# Minibinder edits against a 4Fe-4S binding protein

The target is a 4Fe-4S binding protein, or possibly one domain of it.

Target sequence: MIEQKVYYDSSRCKGCLYCLHNCPTKAISLSGQTNENGYEMISINQEKCVSCGTCYVVCPDYALTVIKKAI

Starting binder, 90 residues: SSKAMDIFLKMNSIYGQVVAENPEVIDDAQDLVDAAKKAKGMKGRMKVTGKFMKSIVKKYKGKNPKLDKLKKLADDLMDNVDDFKDPDSS

Computed backbone of the complex, before any changes:
């Protein structure tokens, strides 16, 4: 089972694309779709994600959440 | 537009590259996320992130040449963060 590393709430997103431009593994891309407020949505490749947290930290609208894994 | 925001975004980009090149740094990334969750607003997030980056620079000294740039960006951020203004503030 592949678990999510980052959760994306598209309803909060205002399409600034800071997360996309800051992702070190290019795990974030444009989805080609817009949300109900007319903003471009992103898509996350969870396999490329390294859980660095930069997308969360740079998002001014709190649209992204890093999911903590217990060991 | 804010000078502090531009520095903040550049700083986080460099940090992300350090993490990608030095996987052991990921063990510290949860401390950044936890601190950012407790911060108030974007200004507060900038401050805790800058402090975190300085701690990373000290912890991993000599491991990656990008750490020198990360330190400069963290210092520049702290010099500018108090001038950051919320676009919706009056």
């Amino acid at each position: 089972m592949i678990e999510q590393k980052v959760y994306y709430d598209s309803s909060r997103c205002k399409g600034c694309l800071y997360c996309l431009h800051n992702c070190p593994t290019k795990a974030i891309s444009l989805s080609g779709q817009t949300n109900e407020n007319g903003y471009e949505m992103i898509s996350i490749n969870q396999e490329k994600c390294v859980s660095c947290g930069t997308c969360y930290v740079v998002c001014p609208d709190y649209a992204l959440t890093v999911i903590k894994k217990a060991i | 537009s804010s000078k502090a925001m531009d520095i903040f975004l550049k700083m986080n980009s460099i940090y992300g590259q350090v993490v990608a090149e030095n996987p052991e740094v990921i063990d510290d990334a949860q401390d950044l996320v936890d601190a950012a969750k407790k911060a108030k607003g974007m200004k507060g997030r900038m401050k805790v992130t800058g402090k975190f980056m300085k701690s990373i620079v000290k912890k991993y000294k000599g491991k990656n040449p990008k750490l020198d740039k990360l330190k400069k960006l963290a210092d520049d951020l702290m010099d500018n963060v108090d001038d950051f203004k919320d676009p919706d503030s009056s």

The target's site comprises Y18, N22, T54 and Y56–V58 in helices, V66 in a strand, and P24, T25, V50–G53, C59, P60, Y62, K68 and K69 in loops. All structures, and all verdicts on whether an edit helps, harms or preserves binding, are computed rather than measured.

Each design is made from and compared with the incumbent, the best so far, whose place it takes only by ranking higher. Edited positions always belong to the binder.

## L9E and D34N

With L9E and D34N, the design ranks lower. In helix 1, L9 lies against target Y18 and V58, whereas E9 only grazes target H21 and N22. A charged group probably suits this hydrophobic patch poorly. Position 34, in helix 2, has no steady contact in either form.

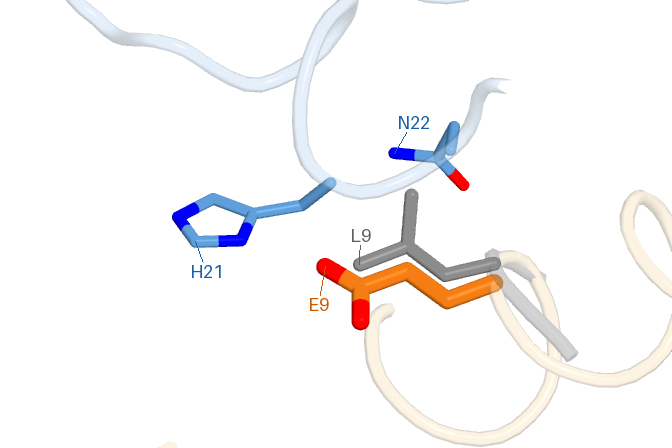
L9E near target H21 and N22, with the old binder laid onto the new pose; in close-ups, old side chains are gray, new ones orange and target residues blue. These views use one predicted model apiece and draw its polar contacts as dashes; the description keeps to bonds found in a majority of the models.

## N12D and A29L

N12D with A29L is expected to reduce affinity. Position 12, in helix 1, shifts from target V58 to T54, while position 29, in helix 2, still meets target C52. Burying a charge or crowding the cysteine could each be responsible.

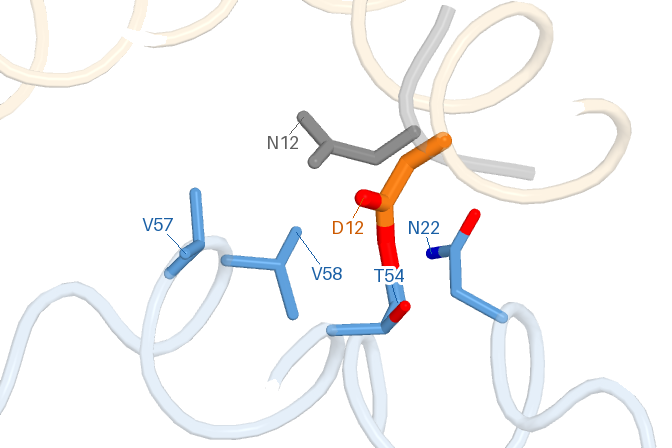
N12D with target N22, T54, V57 and V58.

## L32F and R45N

The L32F and R45N design ranks below the incumbent. From helix 3, R45 hydrogen-bonds to the backbone of target Y56, V57 and C59, and to Y62. The short asparagine keeps only the V57 bond, a likely cost. In helix 2, F32 retains target V57 and adds G53.

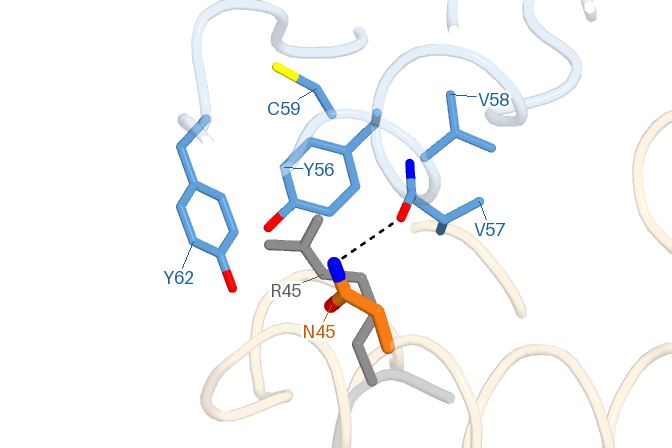
R45N with target Y56–C59 and Y62.

## M5Y, S13T and V33M

Together, M5Y, S13T and V33M rank lower. In helix 1, Y5 adds a hydrogen bond to the target's V58 backbone, and T13 adds one to target N22. In helix 2, M33 keeps target V66 but loses Y56, which may outweigh the new bonds.

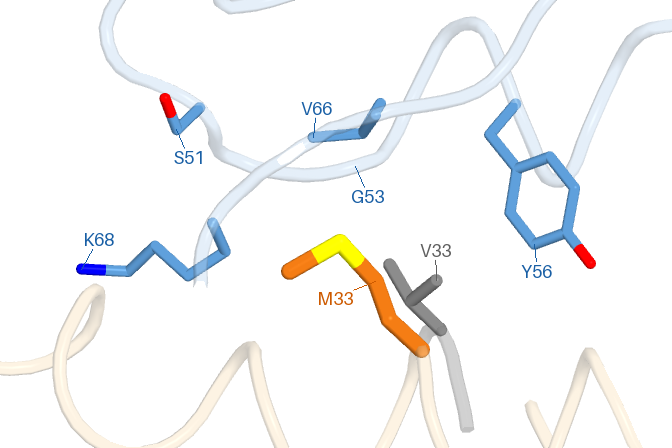
V33M with target S51, G53, Y56, V66 and K68.

## A29S and K63L

A29S with K63L is expected to enhance affinity and becomes the incumbent. Serine keeps alanine's contact with target C52 and adds a hydrogen bond to its backbone, plausibly because a small hydroxyl fits against this loop. Position 63, in a binder loop, has no steady contact, though its contribution cannot be excluded.

Binder A20 also gains target P24. The contact between binder Y15 and target T54 disappears, as in every design so far, so it seems dispensable.

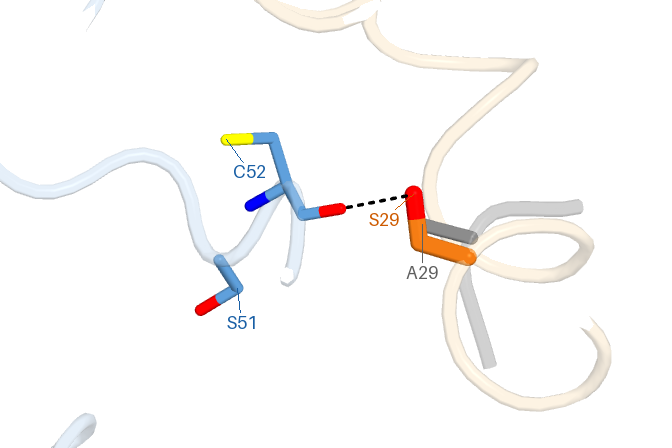
A29S with target S51 and C52.

## S13G and A35L

S13G and A35L leave the ranking about the same, and neither is kept. Position 13 bonds to target N22 through the backbone, an interaction that glycine preserves. Position 35, in helix 2, has no steady contact before or after.

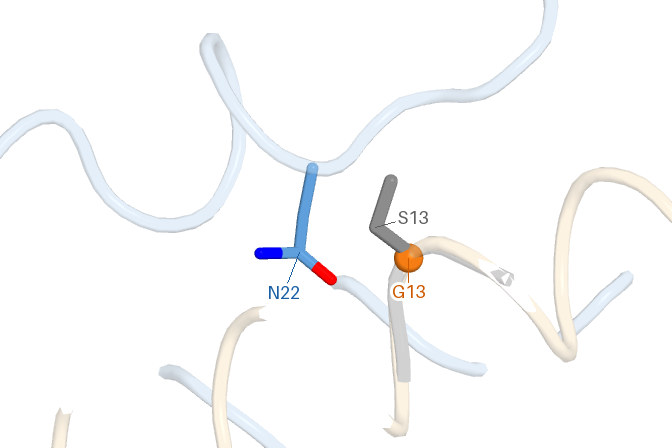
S13G with target N22.

## N12R and Q30W

The pair N12R and Q30W ranks far lower. R12 adds a hydrogen bond to target T54 and reaches V57, while W30, in helix 2, spreads from target K68 onto V66 and I67. However, binder A20, V33 and R45 lose their side-chain contacts with target P24, V66 and V57, respectively. The added bulk may disturb the surrounding fit.

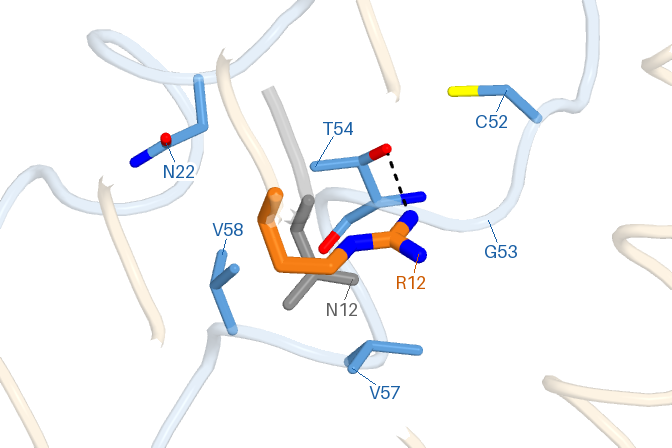
N12R with target N22, C52–T54, V57 and V58.

## M5L, A20I and R45S

Expected affinity falls with M5L, A20I and R45S. In helix 1, L5 sits more firmly on target Y18, and I20 extends from target P24 to T25. S45, however, keeps none of arginine's contacts, which is the likeliest cause.

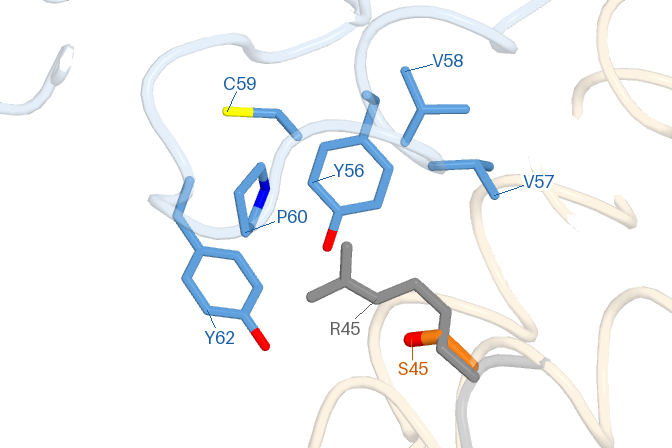
R45S with target Y56–P60 and Y62.

## R45K, K51E and Y60H

R45K, K51E and Y60H rank level with the incumbent and are not retained. Lysine preserves the bonds to the target's V57 and C59 backbone and still lies against Y62, though it no longer bonds to it. A long, positive donor seems sufficient here. Binder positions 51 and 60, in helix 3, have no steady target contact.

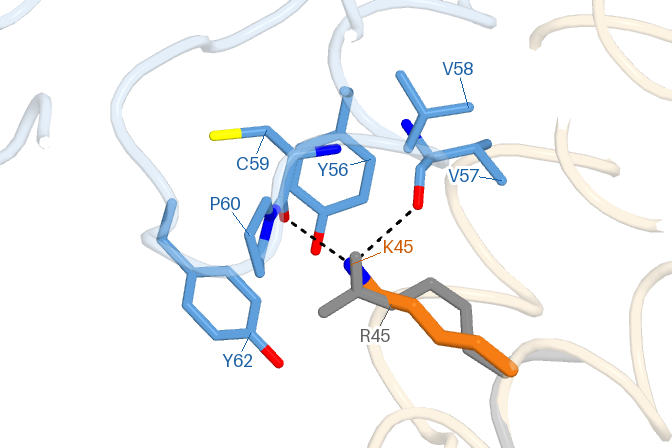
R45K with target Y56–P60 and Y62.

## F8W and R45W

F8W with R45W is expected to reduce affinity sharply. In the incumbent, F8 of helix 1 covers target V57 and V58, and R45 bonds to the backbone alongside. The variant cannot be placed reliably, so its contacts are unknown. Two bulky rings may simply not fit.

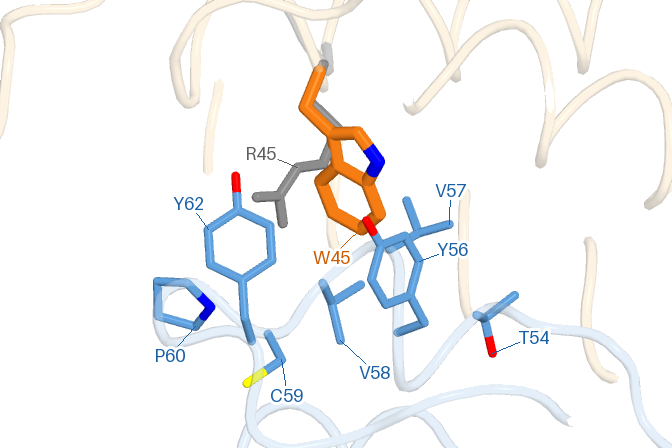
R45W, laid onto the earlier design's pose, with target T54, Y56–P60 and Y62.

## N12A, S13A and G16N

This helix 1 trio, N12A, S13A and G16N, ranks much lower. A12 loses target T54 and only brushes V58, while A13 keeps the backbone bond. N16 presses against target N22 and P24, where glycine made little contact, and binder V19 moves from target C52 to P24. Lost packing at 12 and crowding at 16 are both plausible causes.

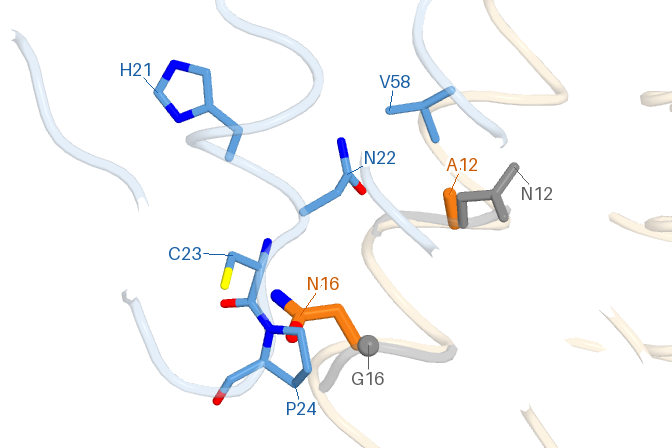
G16N and N12A with target H21–P24 and V58, the old binder laid onto the new pose.

## L9V and K37F

L9V and K37F lower the ranking. The shorter valine keeps target Y18 but loses V58 and the backbone bond that L9 makes to N22 in the incumbent. In helix 2, F37 scarcely reaches target Y56, which lysine's long chain lay against, and binder A36 loses Y56 too. Both patches appear less well covered.

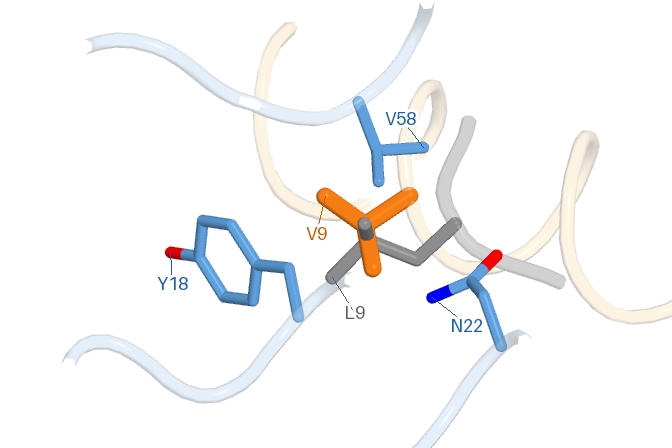
L9V with target Y18, N22 and V58.

## S13G, V25M and D88P

The design with S13G, V25M and D88P ranks higher, and all three are carried forward. G13 retains the backbone bond to target N22. Neither position 25, in helix 2, nor position 88, in a loop, steadily touches the target. The contacts do not explain the gain, and S13G brought none when paired with A35L.

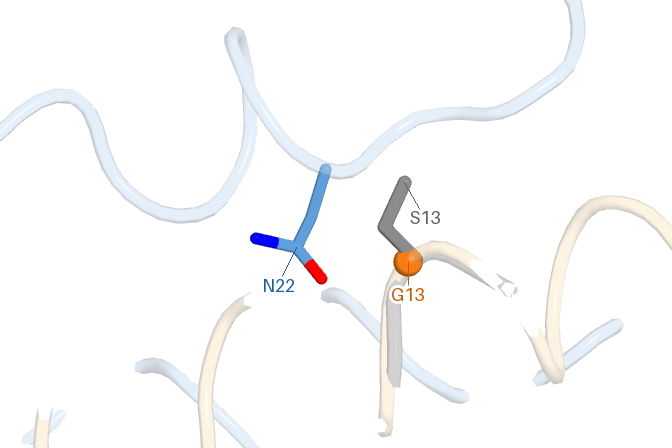
S13G with target N22.

## N12W and A20M

A large drop in affinity is expected from N12W and A20M. W12 adds target N22 and V57, and M20 adds target T25, but binder V19 loses target C52 and binder V33 loses target G53. As with arginine, a large residue at 12 may push its neighbours out of place.

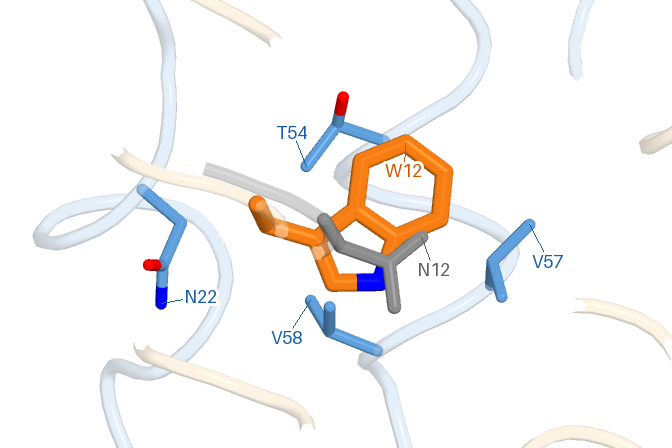
N12W with target N22, T54, V57 and V58.

## L32I, D34F and R45K

Combining L32I, D34F and R45K yields a lower rank. I32 makes only faint contact with target V57, and F34 removes the salt bridge that D34 forms with target K68 in this incumbent. K45 still bonds to the target backbone. Since lysine was tolerated earlier, the helix 2 edits are the likelier culprits.

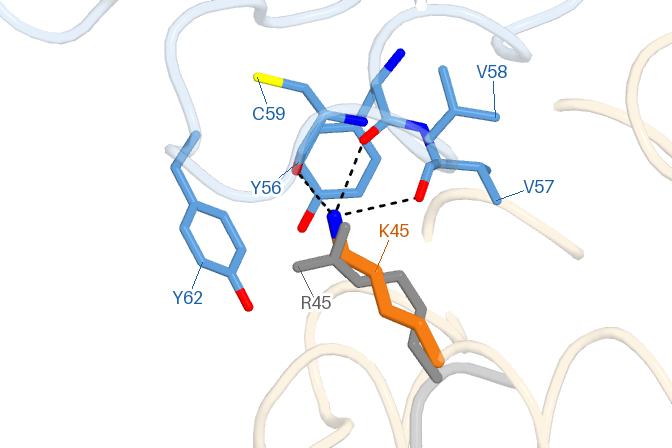
R45K with target Y56–C59 and Y62.

## V18I and I26V

V18I with I26V ranks higher and becomes the incumbent. Binder position 18, in helix 1, has no steady target contact, and position 26, in helix 2, skims target V50 and S51 in both forms. The contacts leave the gain unexplained, although the binder's own packing may have changed.

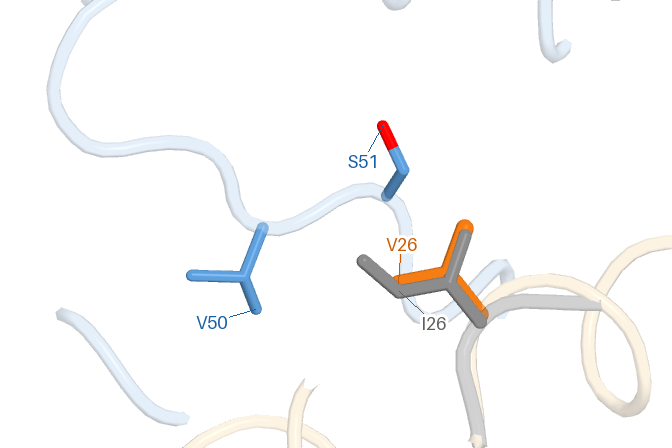
I26V with target V50 and S51.

## L9V and V33P

L9V and V33P are expected to reduce affinity greatly. V9 again loses target V58 and the N22 bond. P33 keeps target Y56 and V66 but loses G53. Proline lacks the backbone NH that a helix needs, so it may also distort helix 2.

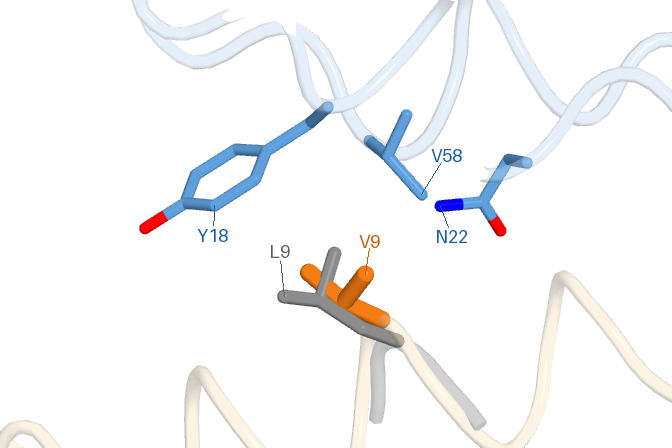
L9V with target Y18, N22 and V58.

## I14T and D86P

Expected affinity is essentially unchanged by I14T and D86P, and the incumbent stays. Neither position 14, in helix 1, nor position 86, in a loop, makes steady target contact before or after.

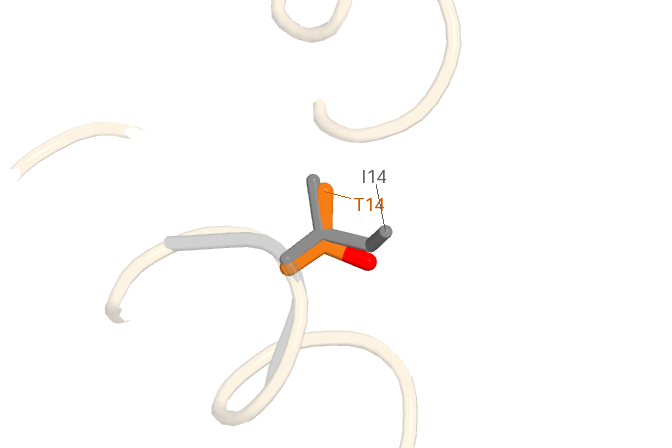
I14T, with no target residue close enough to be drawn.

## The resulting binder

The best design overall carries S13G, V18I, V25M, I26V, A29S, K63L and D88P. It ranks far higher than the start, and its interface is predicted with confidence.

Final sequence: SSKAMDIFLKMNGIYGQIVAENPEMVDDSQDLVDAAKKAKGMKGRMKVTGKFMKSIVKKYKGLNPKLDKLKKLADDLMDNVDDFKDPPSS

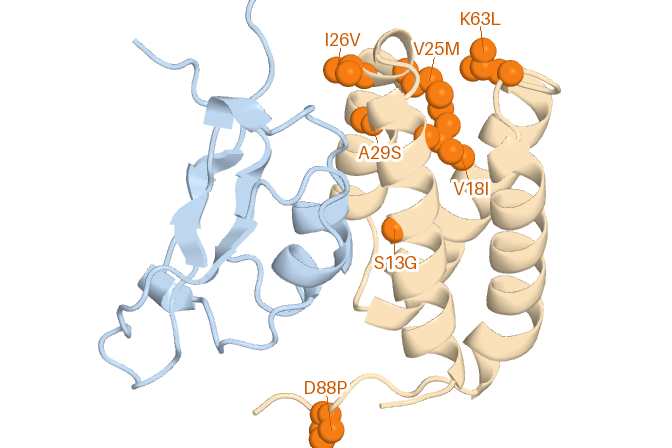
The final complex, with the target pale blue, the binder pale orange and side chains that differ from the start as orange spheres.

## What the target wants

Because edits came in groups, these preferences are inferences. The predictions favor hydrophobic cover from binder F8, L9 and L32 over target V57, V58 and Y18, and from binder V33 over target G53, Y56 and V66. Binder M5, V19, A20, K37 and M42 complete the surface at target Y18, C52, P24, Y56 and P60, respectively.

Among polar contacts, they favor a long, positive donor at binder 45, arginine or possibly lysine, for the target's V57 and C59 backbone. They also favor a small hydroxyl at binder 29 for the target's C52 backbone, and aspartate at binder 34 opposite target K68. Binder 12 does best as asparagine, against target T54 and V58, and glycine serves at binder 13 and 16.

On the binder, the predictions argue against a charged or shorter residue at 9, a short or aromatic one at 45, proline at 33, and added bulk at 12 or 16. Extra contacts from larger side chains often accompany a lower rank, so preserving the existing fit appears to matter more than enlarging the interface.